Client: The target is a bacterial hydrogenase maturation protease, with this sequence: MENRLSKIFVVGIGNDYRWDDAAGRIVARRLKTGAPLSTEIFEETGEGTSLLEAWRGAEDVFLIDAVQSGAPPGTVHRIDVSTQPLPASLFRHSTHAFGIAEAVELARVLHQLPPRLIIYGIEGERFDAGVGLSPAVEKAVAEVEARLREEIIKKG

The starting minibinder is: MTKEEAEEYLEERREEAREALPALRRFDKRISRSGINNPRGYEIIRRADQGVIDNLRELEEFVASL

Co-folded model of the target and the binder:
Amino acid sequence: MENRLSKIFVVGIGNDYRWDDAAGRIVARRLKTGAPLSTEIFEETGEGTSLLEAWRGAEDVFLIDAVQSGAPPGTVHRIDVSTQPLPASLFRHSTHAFGIAEAVELARVLHQLPPRLIIYGIEGERFDAGVGLSPAVEKAVAEVEARLREEIIKKG
Amino acid sequence: MTKEEAEEYLEERREEAREALPALRRFDKRISRSGINNPRGYEIIRRADQGVIDNLRELEEFVASL
Repeated sequence: MENRLSKIFVVGIGNDYRWDDAAGRIVARRLKTGAPLSTEIFEETGEGTSLLEAWRGAEDVFLIDAVQSGAPPGTVHRIDVSTQPLPASLFRHSTHAFGIAEAVELARVLHQLPPRLIIYGIEGERFDAGVGLSPAVEKAVAEVEARLREEIIKKG
Repeated sequence: MTKEEAEEYLEERREEAREALPALRRFDKRISRSGINNPRGYEIIRRADQGVIDNLRELEEFVASL
């Protein structure tokens, strides 16, 4: 029997004190309830070196983060970075000098990108200081949670 | 954002930088040790290193202005 490091990693990204920027972390927290044993679920701030370390050795990685692309709030984007580039402009709300887009690109040039890396982007409305989610984002969080549970079952 | 909130945010960013900058140097060493010519990897790391430093400087100036 082969010794495999095949795992499903889910990383919820964000800041709980910046309204809709909490969206990814809230999805991750909800998934921790009832997740299959094969799934590891993390919460991160979106700092790129931490992301690179978090996904080391994973076969399937799902990242969830708030985005600002100009789409209506609550729009759910699904980006498979194994098949398409990741526009850095999606993360224009981020204050990290080395964030998700940069970490993905570094992993790619180092040949350390997970075989499957999916980003679920939730279009946010509010990013000012505060706790809570706008109504559209709250609905999108529930949608992404449901979609991720389906994806995890299919991979498992 | 209040000054107190901004100061807390700055300290969080300082803590991140304390971990990120050594991590970037480890990635730099990883490229160097591979023996593979990877100028793009070095460029990404250089920009990230400078960006972390510059971001902290700008945030420190902002907090000081409050």

Consultant: All structures and binding effects here are computed estimates, which only experiments could confirm.

Client: What does I31A do?

Consultant: It is predicted to be damaging. I31, on the binder's first helix, rests against the target's L110, and with alanine the complex can no longer be modelled reliably. A methyl group is probably too short to maintain that hydrophobic contact. The starting design remains the parent.

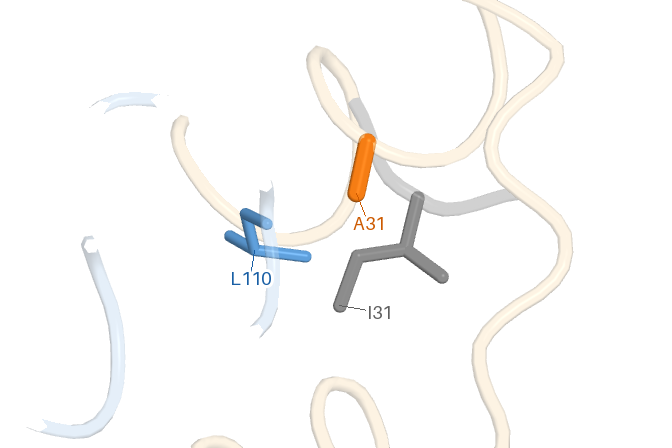
I31A beside the target's L110, with the old side chain gray, the new one orange and target residues blue, as in all close-ups. In every panel, a dashed line is a polar contact in that particular model; only those that persist from model to model count as bonds in the text.

Client: What about F27H with N38S?

Consultant: The pair is predicted to be damaging and is dropped. In the parent, F27 lies against the target's L52 and L110, while the binder's loop residue N38 hydrogen-bonds to the backbone of target V109. The variant's placement is uncertain. Histidine may be too polar for those leucines, or serine too short for that bond.

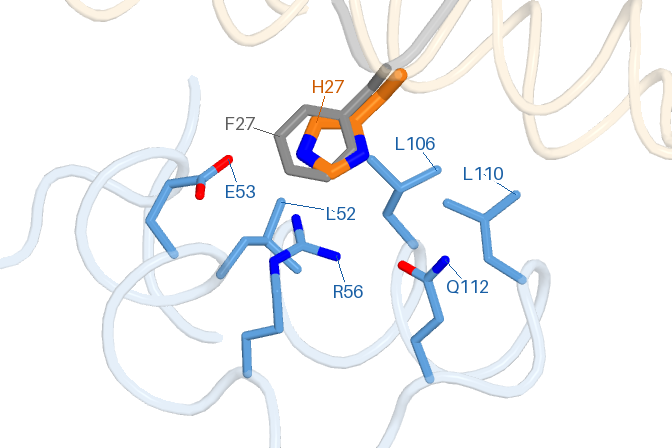
F27H with target residues L52, E53, R56, L106, L110 and Q112.

Client: And R30K, I45F and G51A together?

Consultant: The prediction is severely damaging, so the parent stays. Binder R30 hydrogen-bonds to the target's Q112, despite the like charge of target R56 nearby. On the binder's second helix, I45 meets target L106 and G51 grazes target A97. Added bulk there could crowd the interface, but no dependable model emerges to show which edit matters.

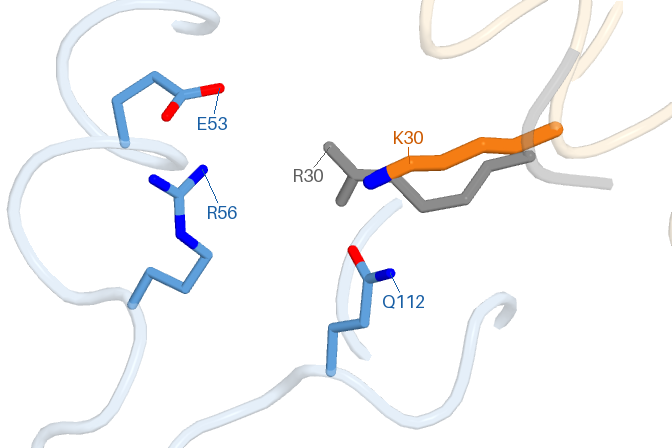
R30K near the target's E53, R56 and Q112.

Client: How does Y9D with I45T fare?

Consultant: This step is predicted to be damaging and is not kept. Binder Y9 hydrogen-bonds to the target's T95, which aspartate may not reach, and threonine offers target L106 less nonpolar surface than I45 does. Both explanations are tentative, since the variant has no well-defined docking.

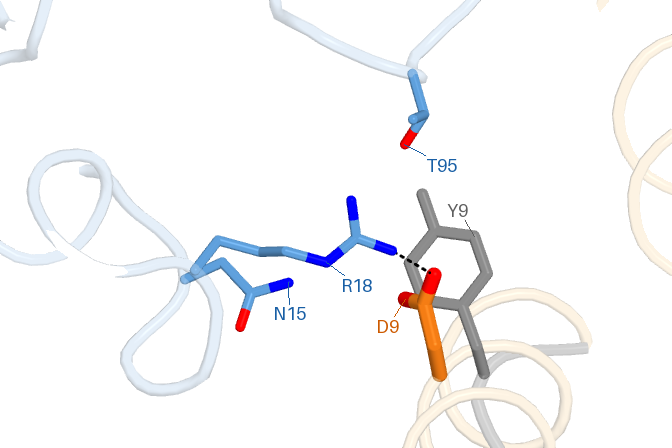
Y9D with target residues N15, R18 and T95.

Client: Suppose the edits are Y9Q and A20G?

Consultant: They are predicted to be highly damaging, and the parent is unchanged. Y9Q removes the ring that carries a hydroxyl to the target's T95. Binder A20 only brushes target E47 and T49, but glycine could loosen the first helix. The modelled arrangement is too uncertain to distinguish these effects.

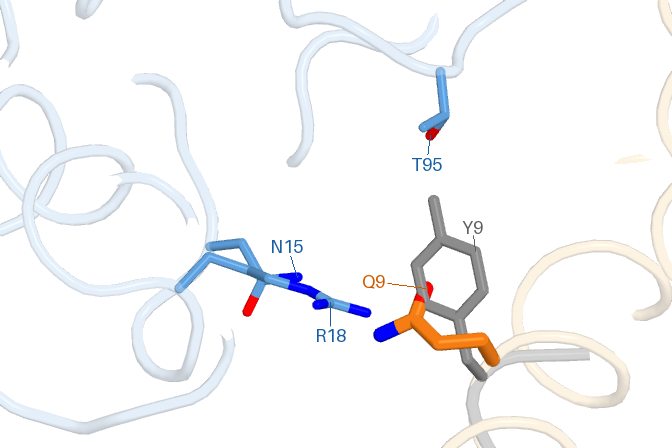
Y9Q, overlaid on the parent's pose, with the target's N15, R18 and T95.

Client: What happens with Y9W, N55Q and F62Y?

Consultant: This combination is predicted to be advantageous and becomes the parent. Binder W9 lays its broad ring against the target's T95, replacing tyrosine's hydrogen bond. The longer Q55 keeps asparagine's bond to the T95 backbone and also reaches target A97. Position 62 makes no lasting contact either way.

Elsewhere, binder E16 loses its bond to target T45, and binder L24 leaves target F98. Better coverage of the target's T95 loop may outweigh those losses, though no single edit can take the credit.

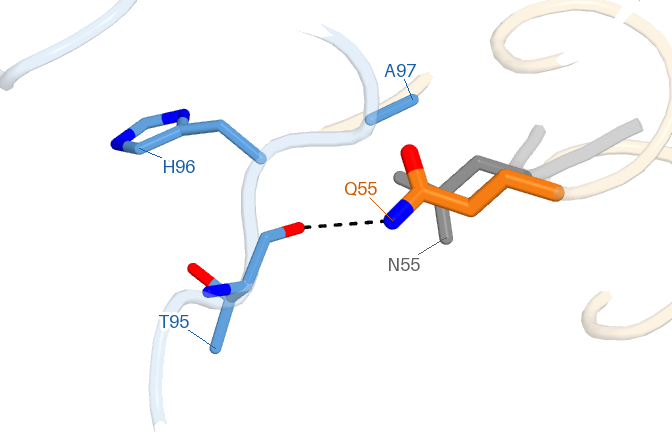
N55Q beside the target's T95, H96 and A97.

Client: How about R30Q and V52I?

Consultant: Together they are predicted to be advantageous, and both carry forward. In the current parent, R30 forms a salt bridge with the target's E53 but sits near the positive R56. Neutral Q30 gives up both the attraction and the repulsion, and hydrogen-bonds to target Q112. Binder I52, like the valine before it, only skims target A97, while binder F27 regains contact with target L110. Relief of repulsion is plausible, but neither edit is tested alone.

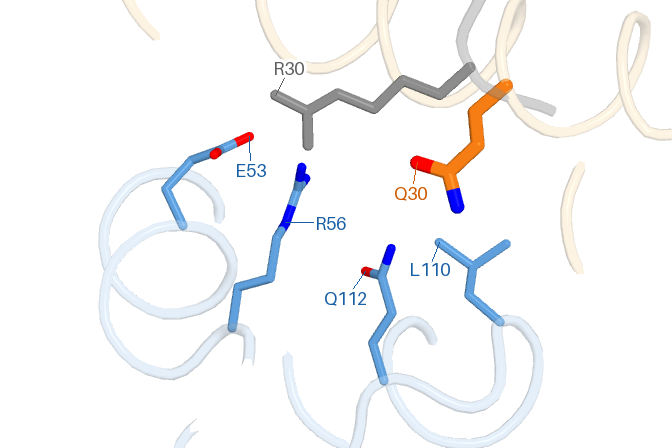
R30Q among target residues E53, R56, L110 and Q112.

Client: What is the effect of E16N?

Consultant: It is predicted to be very damaging, so glutamate stays. From the binder's first helix, E16 leans on the target's E47 and hydrogen-bonds to its H96. Shorter, uncharged asparagine holds no stable contact, and a new salt bridge from binder R26 to target E53 does not compensate. Glutamate's reach, and perhaps its charge, seems important.

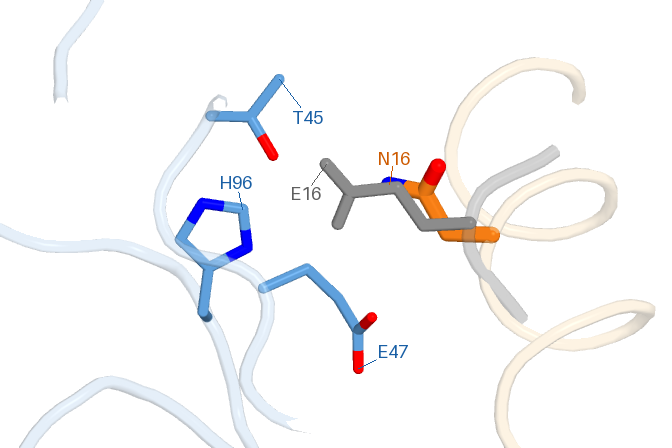
E16N with the target's T45, E47 and H96.

Client: And I45Q?

Consultant: That edit is predicted to be severely damaging and is discarded. It puts a polar amide where isoleucine meets the target's L106, and the binder can no longer be placed with confidence. A compact nonpolar residue probably suits this spot, consistent with the earlier steps containing threonine and phenylalanine.

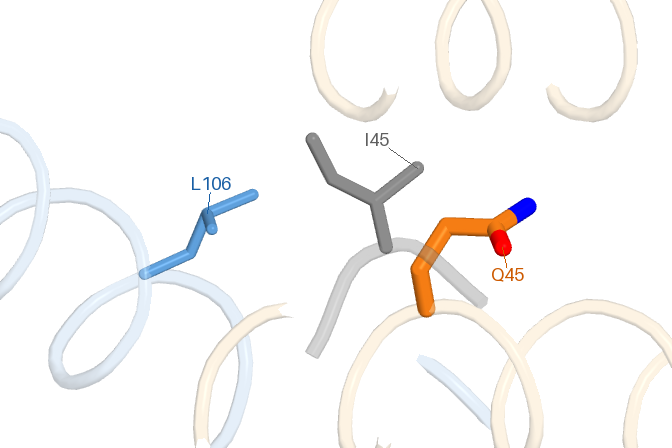
I45Q next to the target's L106.

Client: What comes of E16D with I44L?

Consultant: A strongly damaging result is predicted, leaving the parent in place. Binder D16 keeps the charge but bonds to the target's T45 instead of engaging E47 and H96. On the second helix, I44 touches target E105, L106 and V109, whereas leucine trades V109 for E102. New contacts elsewhere, including a bond from binder R13 to target H96, do not rescue it. Shortening one side chain or rebranching the other could be responsible.

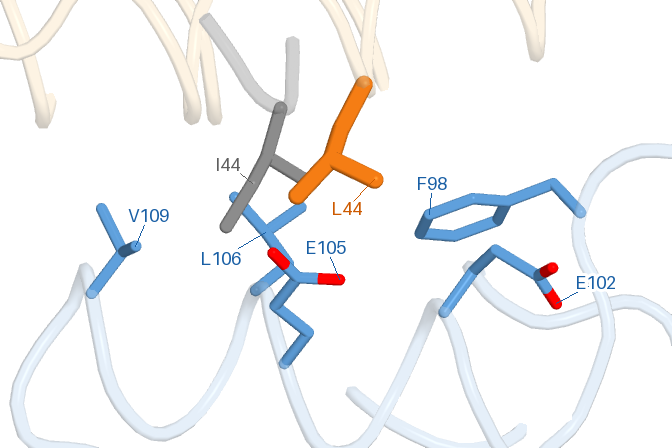
I44L with target residues F98, E102, E105, L106 and V109.

Client: What about Q30F and G51M?

Consultant: These are predicted to be highly damaging, and neither is retained. Phenylalanine cannot make Q30's hydrogen bond to the target's Q112, and methionine adds bulk where glycine lies close to target A97. Lost bonding and crowding are both possible, but the variant's position on the target is unresolved.

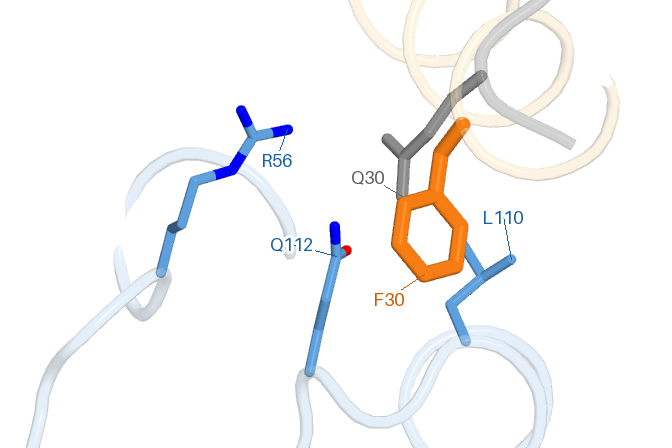
Q30F, superimposed on the parent's pose, with the target's R56, L110 and Q112.

Client: How does R13K do?

Consultant: It is predicted to be advantageous, giving a new parent. R13, on the binder's first helix, makes only glancing contact with the target's T95 and H96. Lysine settles against T95 and hydrogen-bonds to both its side chain and its backbone. The charge is unchanged, so the gain probably comes from a slimmer tip that fits this loop better.

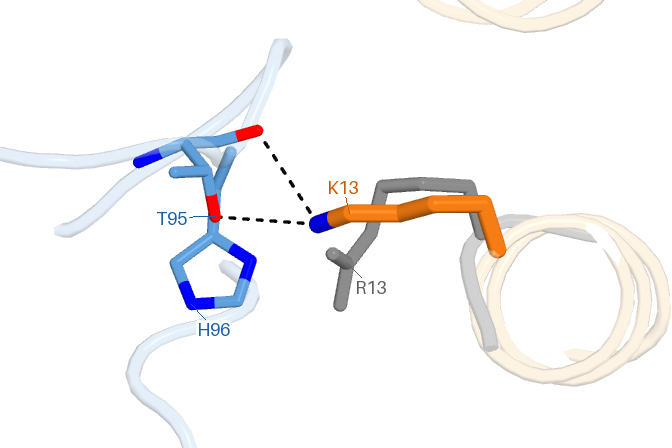
R13K beside the target's T95 and H96.

Client: And F27L, R40I and Q55F?

Consultant: The set is predicted to be very damaging and is not adopted. Binder F27 covers the target's L52, L106 and L110, which leucine scarcely reaches. R40I removes a salt bridge to target E105 and most of the contact with V109. Binder F55 touches target T95 but cannot make glutamine's hydrogen bond to its backbone. Any of these losses could contribute.

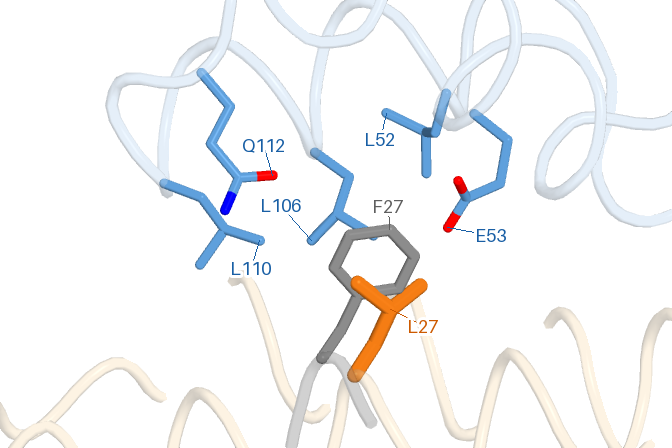
F27L with target residues L52, E53, L106, L110 and Q112.

Client: What does E58A do?

Consultant: It is predicted to be tolerated, with essentially no change. Neither glutamate nor alanine at this second-helix position has a persistent target contact, which likely explains the indifference. The parent keeps E58.

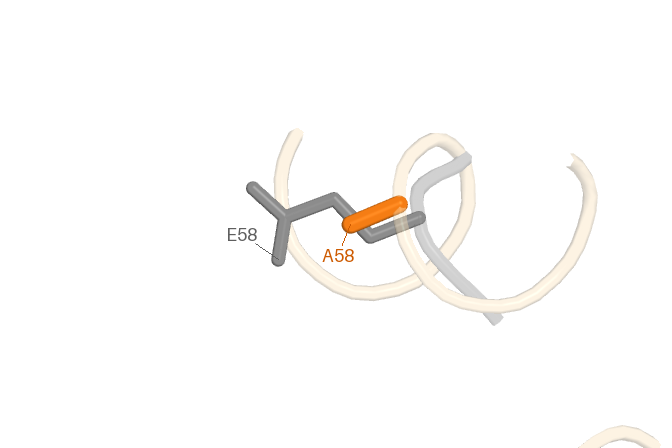
E58A, with no target residue close enough to be drawn.

Client: What about A23S with N38M?

Consultant: The pair is predicted to be severely damaging, so the parent stands. Binder S23 touches the target's T49 just as alanine does, but methionine loses N38's hydrogen bond to the backbone of target V109. Although binder L24 regains target F98, binder W9 loses its contact with target T95 and K13 its bonds there. Losing the loop's anchor may shift the whole binder, though serine could also contribute.

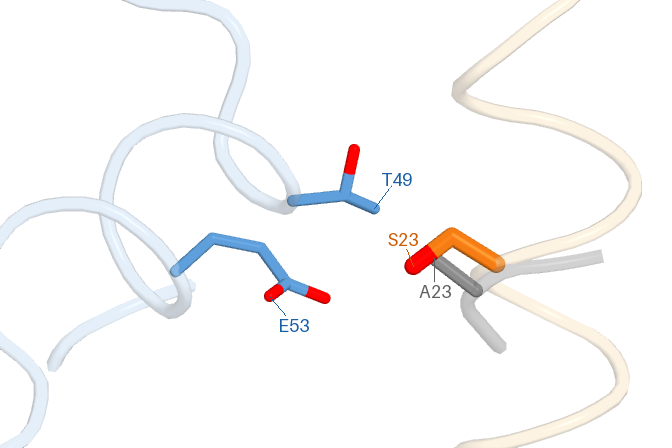
A23S near the target's T49 and E53.

Client: And E16D, N38S and E58A together?

Consultant: They are predicted to be strongly damaging and are not kept. Binder D16 contacts the target's T45 and E47 but misses H96, and S38 merely grazes target V109. Binder W9, I31 and R40 also lose contacts, while M1 and E12 gain some. A58 stays clear of the target and is tolerated alone, so the shortened side chains at 16 and 38 are the likelier causes.

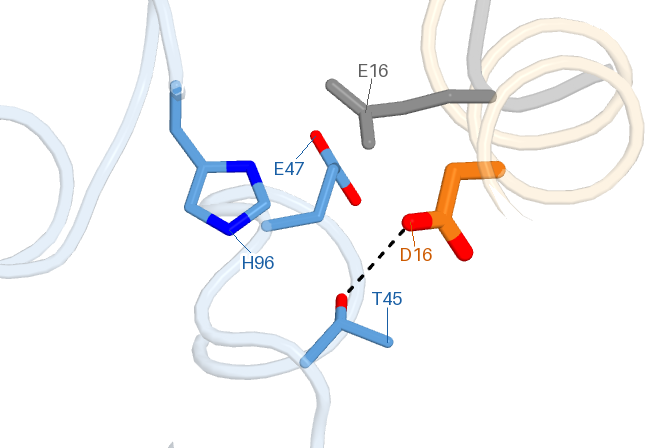
E16D with the target's T45, E47 and H96.

Client: Which design comes out best overall?

Consultant: The one carrying Y9W, R13K, R30Q, V52I, N55Q and F62Y. It is predicted to be far better than the start, with a confidently modelled interface: MTKEEAEEWLEEKREEAREALPALRRFDKQISRSGINNPRGYEIIRRADQGIIDQLRELEEYVASL

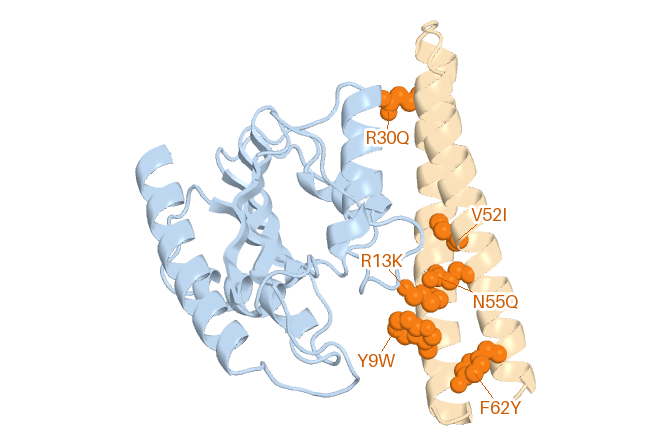
The final complex, with the target pale blue, the binder pale orange and side chains that differ from the start as orange spheres.

Client: So what does this target want from a binder?

Consultant: The predictions favor well-fitted hydrophobic side chains against the target's L52, L106, V109 and L110: an aromatic ring at binder position 27 and isoleucines at 31, 44 and 45. Binder A23 and L24 meet target T49, and binder A48 meets target F98.

Around that core, they favor polar groups with the right reach. Binder K13 and Q55 bond to the target's T95, with W9 lying against it. Binder E16 reaches target H96, neutral Q30 meets target Q112, N38 holds the target's V109 backbone, and R40 pairs with target E105.

They argue against shrinking binder residue 31, making 45 polar, or shortening and neutralizing 16. From combined edits only, they also discourage replacing F27 or N38 and enlarging G51. Position 58, away from the interface, accepts alanine.